The site in question, on the pyrimidine/purine nucleoside phosphorylase of Leptonema illini, posed a problem of mixed chemistry. Aromatic side chains on its strands lay among both acidic and basic ones, so a binder had to cover rings without burying charges unpaired. Every structure and binding outcome here came from computation, and none was measured.

Target sequence: MEHFDNVRLVPKANIYDGGKCVSHTFYSEDWKKKTAGVMFPATHHFNTEEPERMDVIEGQCRVRLAGETDWKEYQKGEFFDVPGHSSFDIEIIETMHYICHFG

Starting binder, a 124-residue nanobody: QVQLQESGGGLVQAGGSLKLSCTASGLSSTIMSRGWFRQIARKKREFVASISVSDGITNYLDSVKGRFIISRDDAKNTLYLQMNSLKPEDTAVYYCAALDVWDEDGHHKDSIYWGQGTQVTVSS

Here is the predicted structure of the unmutated complex.
């Protein structure tokens, strides 16, 4: 089971899509920005500024990156990368727990 | 406007000590952490030490634990790094830094402010 020690957690949550996506921002001890979150069944669209890596901790989704026509499925233990200054669509098939790494 | 200025770098023999200082002006109330990073020649800037503004909890790069001590003097707006038992591999430019995290229109924003750096050279 993966965990993070010695983090600075931002208490105010990030809330998207009426509560269907909720996360908390935290910083590792070397000041790397991350979020820990949950996405409930729905289709979401997100824009990126920095590059992001999405680690799927639990659940199942499918993802379509900007400029692609096909969806790719991801489940527990898998990850996907999104370029900075881009976007992606994500459909949550089974409630997804995730860690997002920025930069 | 945030300004960070390091001082106290220099040349020291292995096994010696140096104390770095960083004076700050313009820090906002949303500063979450203060810290030190270093850049060894031909390498990426790496984290060295930090101290949390709210609770004083410190973190250290594993290779400096037990040798380096971060501290603050809030009355002087000054951050310190006491460096003991210095090794040639500690040779680097050391940067003072501040991590600012705030909420703007329902979104978390962040920024890292950097000083200009101070050279530390450890001779064998």
């Amino acid at each position: 089971m993966e965990h993070f020690d010695n983090v600075r957690l931002v208490p105010k949550a990030n809330i998207y899509d009426g509560g269907k996506c909720v996360s908390h921002t935290f910083y590792s001890e070397d000041w790397k920005k991350k979020t820990a979150g949950v996405m409930f069944p729905a289709t979401h669209h997100f824009n990126t500024e920095e590059p992001e890596r999405m680690d799927v901790i639990e659940g199942q989704c499918r993802v379509r990156l900007a400029g692609e026509t096909d969806w790719k499925e991801y489940q527990k233990g898998e990850f996907f990368d999104v370029p900075g200054h881009s976007s992606f669509d994500i459909e949550i098939i089974e409630t997804m727990h995730y860690i997002c790494h920025f930069g | 406007q945030v300004q960070l200025q390091e001082s106290g770098g220099g040349l020291v023999q292995a096994g010696g000590s140096l104390k770095l200082s960083c004076t700050a002006s313009g820090l906002s109330s949303t500063i979450m952490s203060r810290g030190w990073f270093r850049q060894i020649a031909r390498k990426k800037r790496e984290f060295v030490a930090s101290i949390s503004v709210s609770d004083g909890i410190t973190n250290y790069l594993d290779s400096v634990k037990g040798r380096f001590i971060i501290s603050r003097d809030d009355a002087k707006n000054t951050l310190y790094l006491q460096m003991n038992s210095l090794k040639p591999e500690d040779t680097a430019v050391y940067y003072c830094a501040a991590l600012d995290v705030w909420d703007e229109d329902g979104h978390h924003k962040d920024s890292i402010y950097w000083g200009q750096g101070t050279q530390v050279t450890v001779s064998s």

Numbering is sequential along each chain and follows no antibody scheme. All mutations were in the binder, and each mutant was built on and compared with the incumbent, the best design so far.

D55S/L99Y changed a CDR2 aspartate that formed a salt bridge with target R8 and a CDR3 leucine that lay against target Y27 and W31. Relative to the incumbent, the pair was predicted to be highly detrimental to binding. No reliable complex emerged, and the lost charge could not be separated from the added bulk.

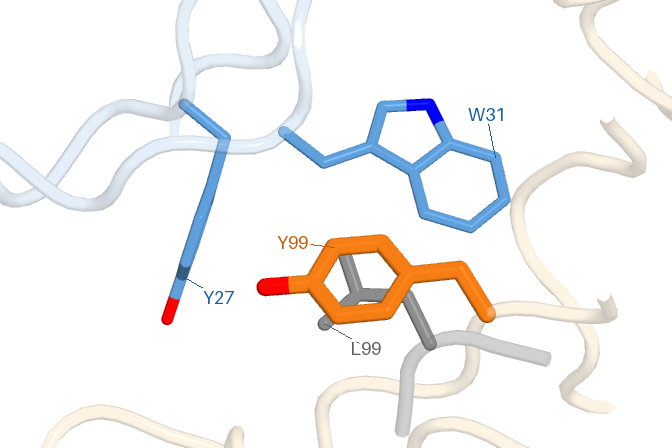
L99Y near target Y27 and W31, with the old side chain gray, the new one orange and target residues blue. In every panel, a dashed line is a polar contact in that particular model; the description keeps to bonds found in a majority of the models.

L99F replaced only that leucine on target Y27 and W31. Modelled with the target, this mutant seemed a much weaker binder. It had no trustworthy pose, but a rigid ring may have been too large for the leucine's space.

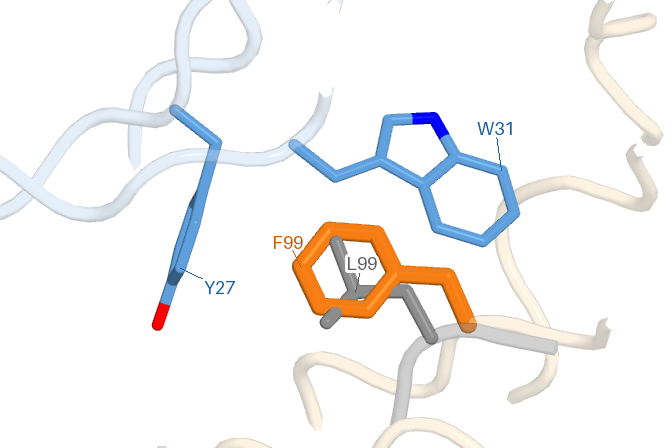
L99F beside target Y27 and W31.

S50N enlarged a CDR2 serine that rested on target W31. Frankly, the prediction looked like a long step backward. The binder could not be placed with confidence, perhaps because the amide crowded the tryptophan.

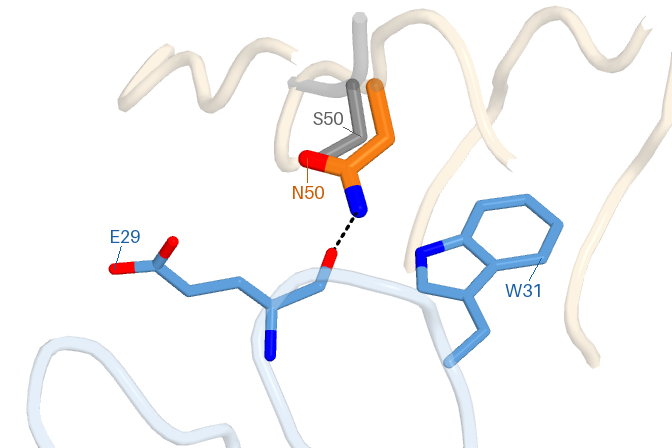
S50N with target E29 and W31.

R34S shortened a CDR1 arginine that only grazed target W31. Compared with the incumbent, it showed a large loss of predicted affinity and gave no dependable pose. So marginal a contact did not explain this; the arginine may have supported the binder's own structure.

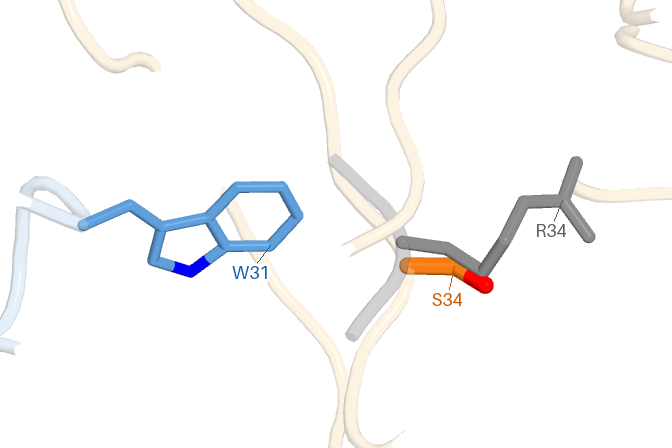
R34S near target W31.

S52F/I57W altered CDR2, where S52 hydrogen-bonded to target R8 and I57 just brushed it. The mutations left the binder weaker in the prediction. Both rings lay against R8, and W57 also reached target N6. Contacts appeared elsewhere too, but binder D110 lost its hold on target Y27, so the bulky pair may have shifted the binder unfavorably.

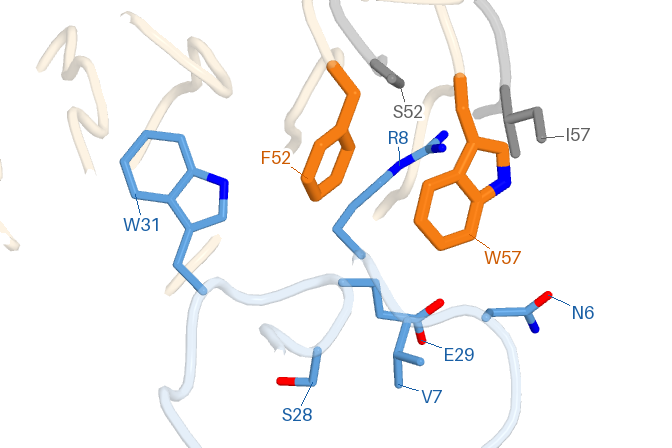
S52F/I57W with target N6, R8, E29 and W31.

I57V/L99I trimmed the isoleucine skimming target R8 and reshaped the leucine on target Y27 and W31. The combination was predicted to be very harmful to binding, and no credible pose resulted. Isoleucine branches closer to the backbone than leucine and may have fitted poorly, though I57V could have contributed.

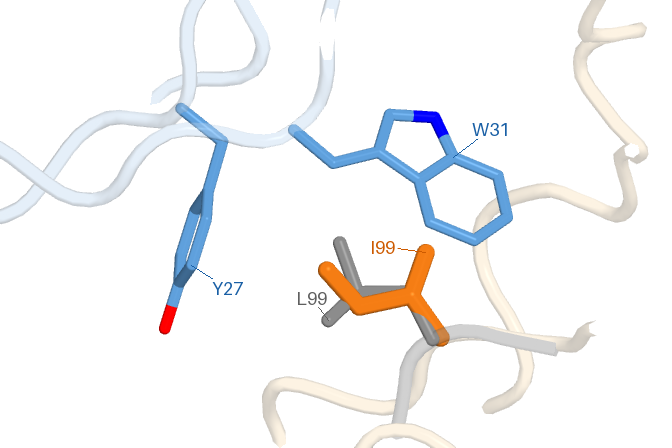
L99I beside target Y27 and W31.

H107R changed a CDR3 histidine with no lasting target contact. In the modelled complex, the mutant appeared a stronger binder, and it became the incumbent. R107 made no consistent contact either, but its neighbor H108 moved from target V10 to Y27. Any benefit was presumably indirect, through the loop's shape or charge.

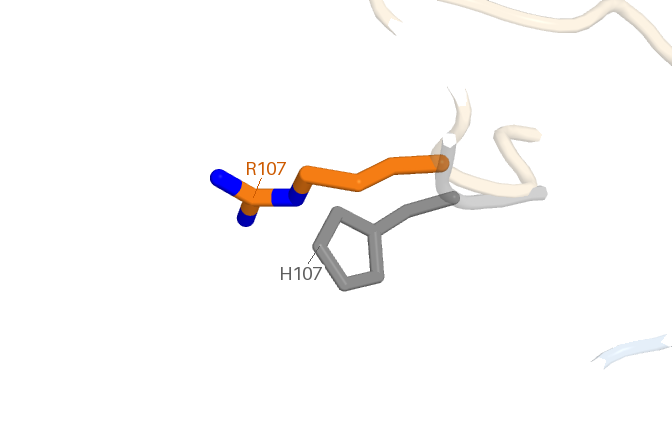
H107R, with no target residue close enough to be drawn.

I57D/H108Y changed the isoleucine at the edge of target R8 and the histidine that now touched target T25 and Y27, hydrogen-bonding to the latter. This mutant looked like a computed step backward. D57 formed no salt bridge with R8, while Y108 lay against target V10 and K12 instead. The lost hydrogen bond or a poorly paired new charge could have been responsible.

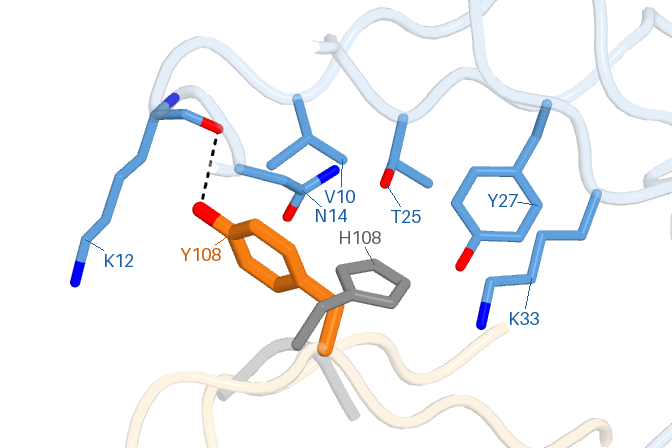
H108Y among target V10, K12, T25 and Y27.

M32W replaced a CDR1 methionine lying across target R8 and Y27. Against the incumbent, predicted affinity fell. W32 kept both partners, and binder S33 even gained a hydrogen bond to target W31, so the contacts did not account for the loss. Methionine's flexibility may simply have fitted better.

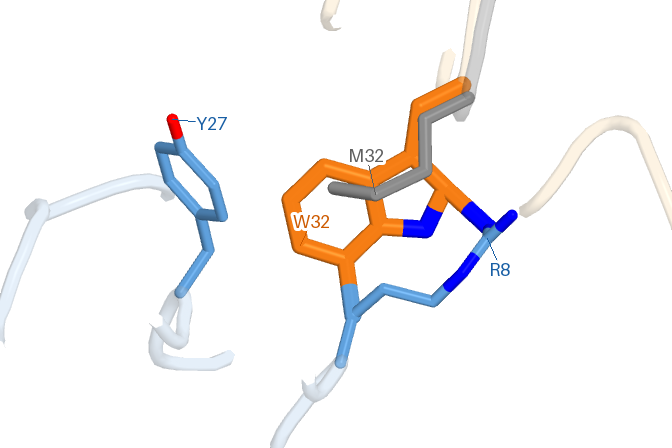
M32W with target R8 and Y27.

L99F was tried again, now alongside R107, replacing the leucine on target Y27 and W31. It left the binder much weaker in the model. F99 touched both rings, but binder D55 lost its salt bridge to target R8, and D110 no longer packed against target K33. The larger side chain probably disturbed the seating of the surrounding loops.

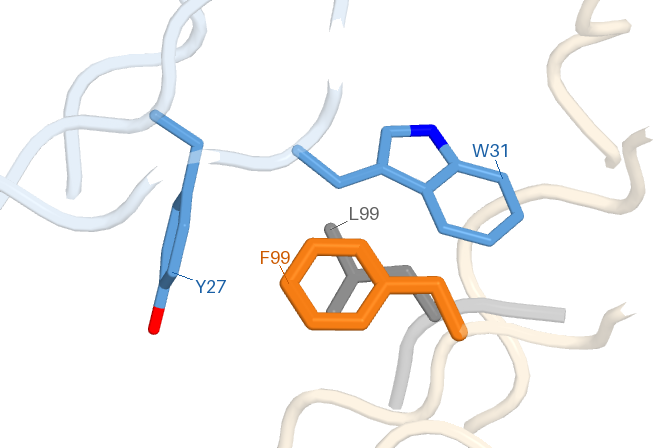
L99F against target Y27 and W31.

D110Q neutralized a CDR3 aspartate that touched target Y27 and K33, hydrogen-bonding to the tyrosine and forming a salt bridge with the lysine. The mutation was predicted to be strongly detrimental. Q110 preserved everything except the salt bridge, which suggested that the negative charge mattered, although glutamine is also longer.

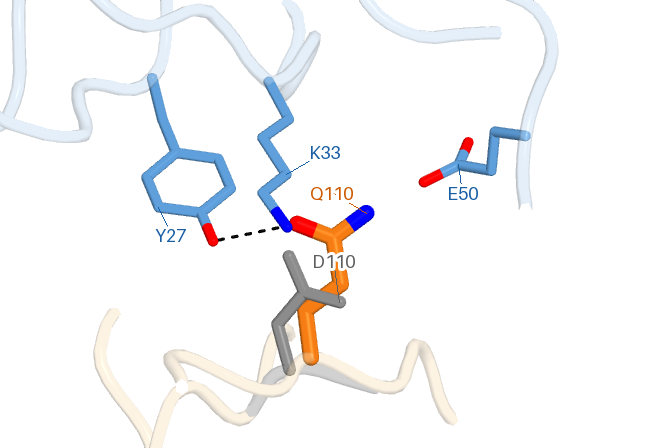
D110Q with target Y27, K33 and E50.

S52Y replaced the serine hydrogen-bonded to target R8, this time leaving I57 alone. Modelled in complex, the mutant seemed to bind more strongly and took over as incumbent. Y52 lay against R8, while binder S33 and S50 gained hydrogen bonds to target W31 and the E29 backbone, respectively. Aromatic rings pair well with arginine's flat, charged end, which may explain the gain. The earlier S52F/I57W loss could then have reflected W57 or the missing hydroxyl.

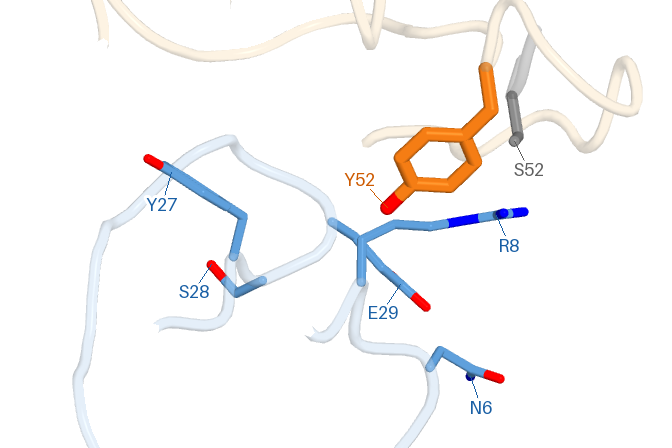
S52Y with target N6, R8, Y27 and E29.

L99Y, now on its own, swapped the leucine on target Y27 and W31 for tyrosine. The prediction looked like a major step backward. Y99 still met both rings, but binder D103 lost its packing against target K12. Every replacement at 99 had fared badly, suggesting a need for leucine's particular shape.

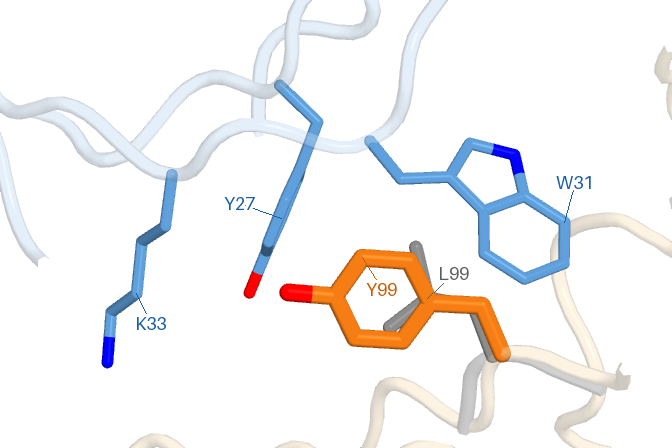
L99Y with target Y27, W31 and K33.

S50M changed the serine that touched target W31 and now hydrogen-bonded to the target E29 backbone. Compared with the incumbent, it showed a steep drop in computed affinity. M50 stayed on W31 but lost the hydrogen bond, binder F47 left E29, and CDR3 exchanged some contacts for others around target Y16. As with asparagine, there was probably too little room.

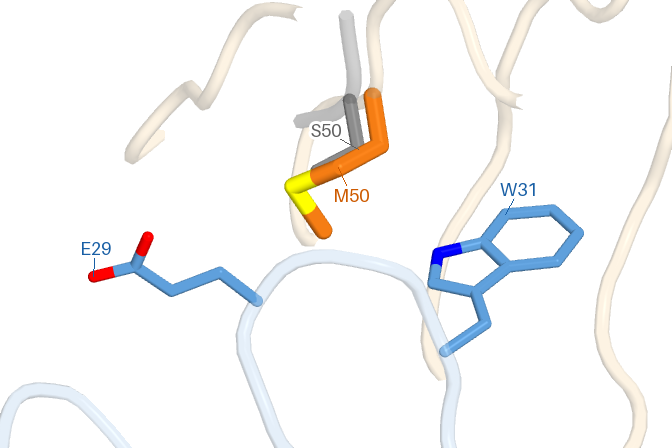
S50M beside target E29 and W31.

W102F shrank a CDR3 tryptophan that had no persistent target contact. It left the binder about equally good in the prediction, and the incumbent stayed. F102 also made no regular contact, which probably explained the tolerance, although binder D103 stopped packing against target K12.

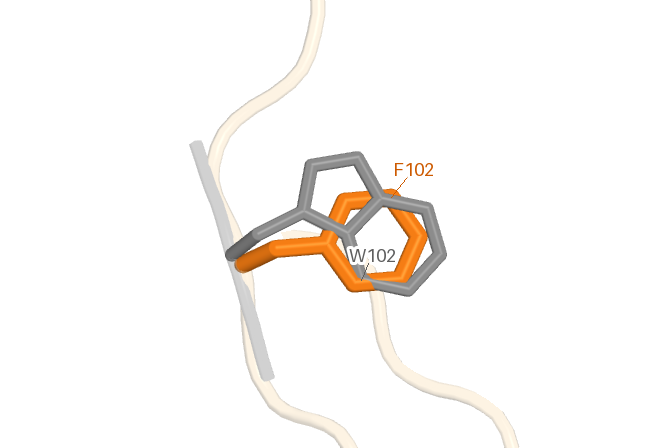
W102F, with no target residue near enough to be shown.

D103Y/H108N replaced the CDR3 aspartate salt-bridged to target K12 and the histidine on target T25 and Y27. The pair was predicted to be beneficial for binding and became the incumbent. Y103 lay against K12 and hydrogen-bonded to the target A13 backbone. N108 touched target V10 and hydrogen-bonded to N14 and the K12 backbone. Binder G106 paired backbone to backbone with target I15, and R107 reached target Y16. This network along the strand plausibly outweighed losing the salt bridge and the S50 hydrogen bond, but neither mutation could be credited alone.

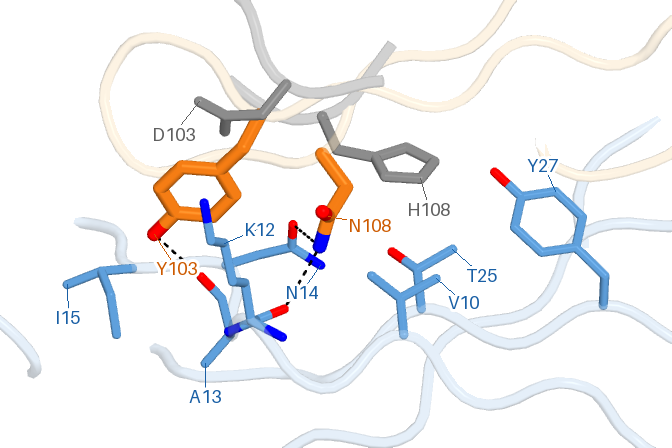
D103Y/H108N with target V10, K12, A13, N14 and I15.

S33Y/G35L enlarged a CDR1 serine that touched and hydrogen-bonded to target W31, and a glycine that scarcely reached it. The modelled mutant seemed a weaker binder and was not kept. Both new side chains met W31, and Y33 also touched target R8, but the hydrogen bond vanished and binder M32 came away from target R8 and Y27. The added bulk probably displaced useful packing.

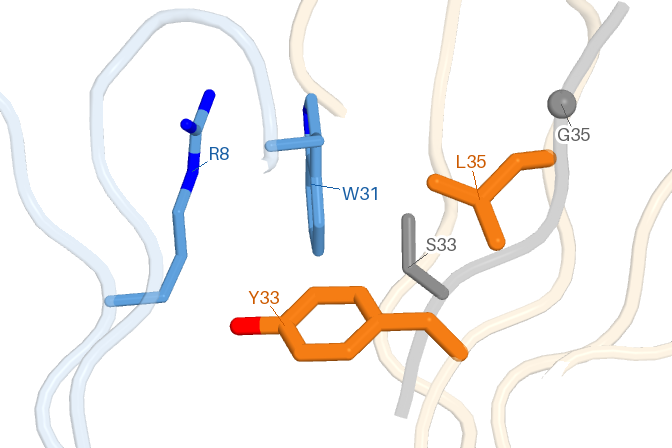
S33Y/G35L with target R8 and W31.

The best design overall carried S52Y/D103Y/H107R/H108N. It had a confidently modelled interface and was predicted to bind far better than the starting nanobody.

Final sequence: QVQLQESGGGLVQAGGSLKLSCTASGLSSTIMSRGWFRQIARKKREFVASIYVSDGITNYLDSVKGRFIISRDDAKNTLYLQMNSLKPEDTAVYYCAALDVWYEDGRNKDSIYWGQGTQVTVSS

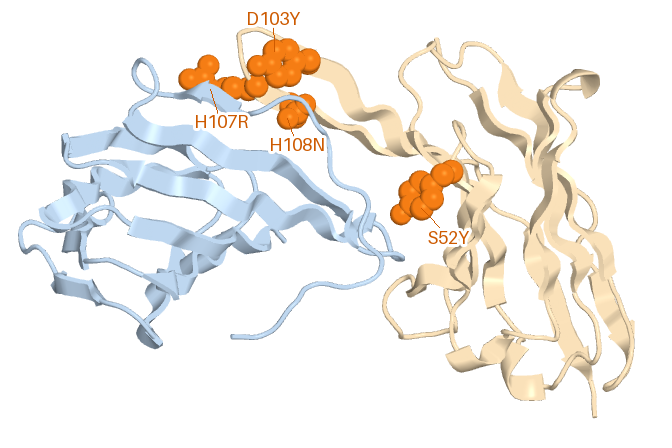
The final complex, with the target pale blue, the binder pale orange and side chains that differ from the start as orange spheres.

The predictions favored a binder that cradled target W31 and Y27 without crowding them: leucine at 99, methionine at 32 and small residues at 50 and probably 33 and 35, supported by F37, A97, V101 and I112. Around that core, they favored an aspartate at 110 for target K33, and tyrosine at 52, with D55 retained, for target R8. Along target K12 to Y16, the preferred CDR3 combined Y103, R107 and N108, offering packing and hydrogen bonds to the backbone. The changes to avoid were rings at 99, extra bulk around target W31, neutralizing binder D110 and shortening binder R34, however little it appeared to touch.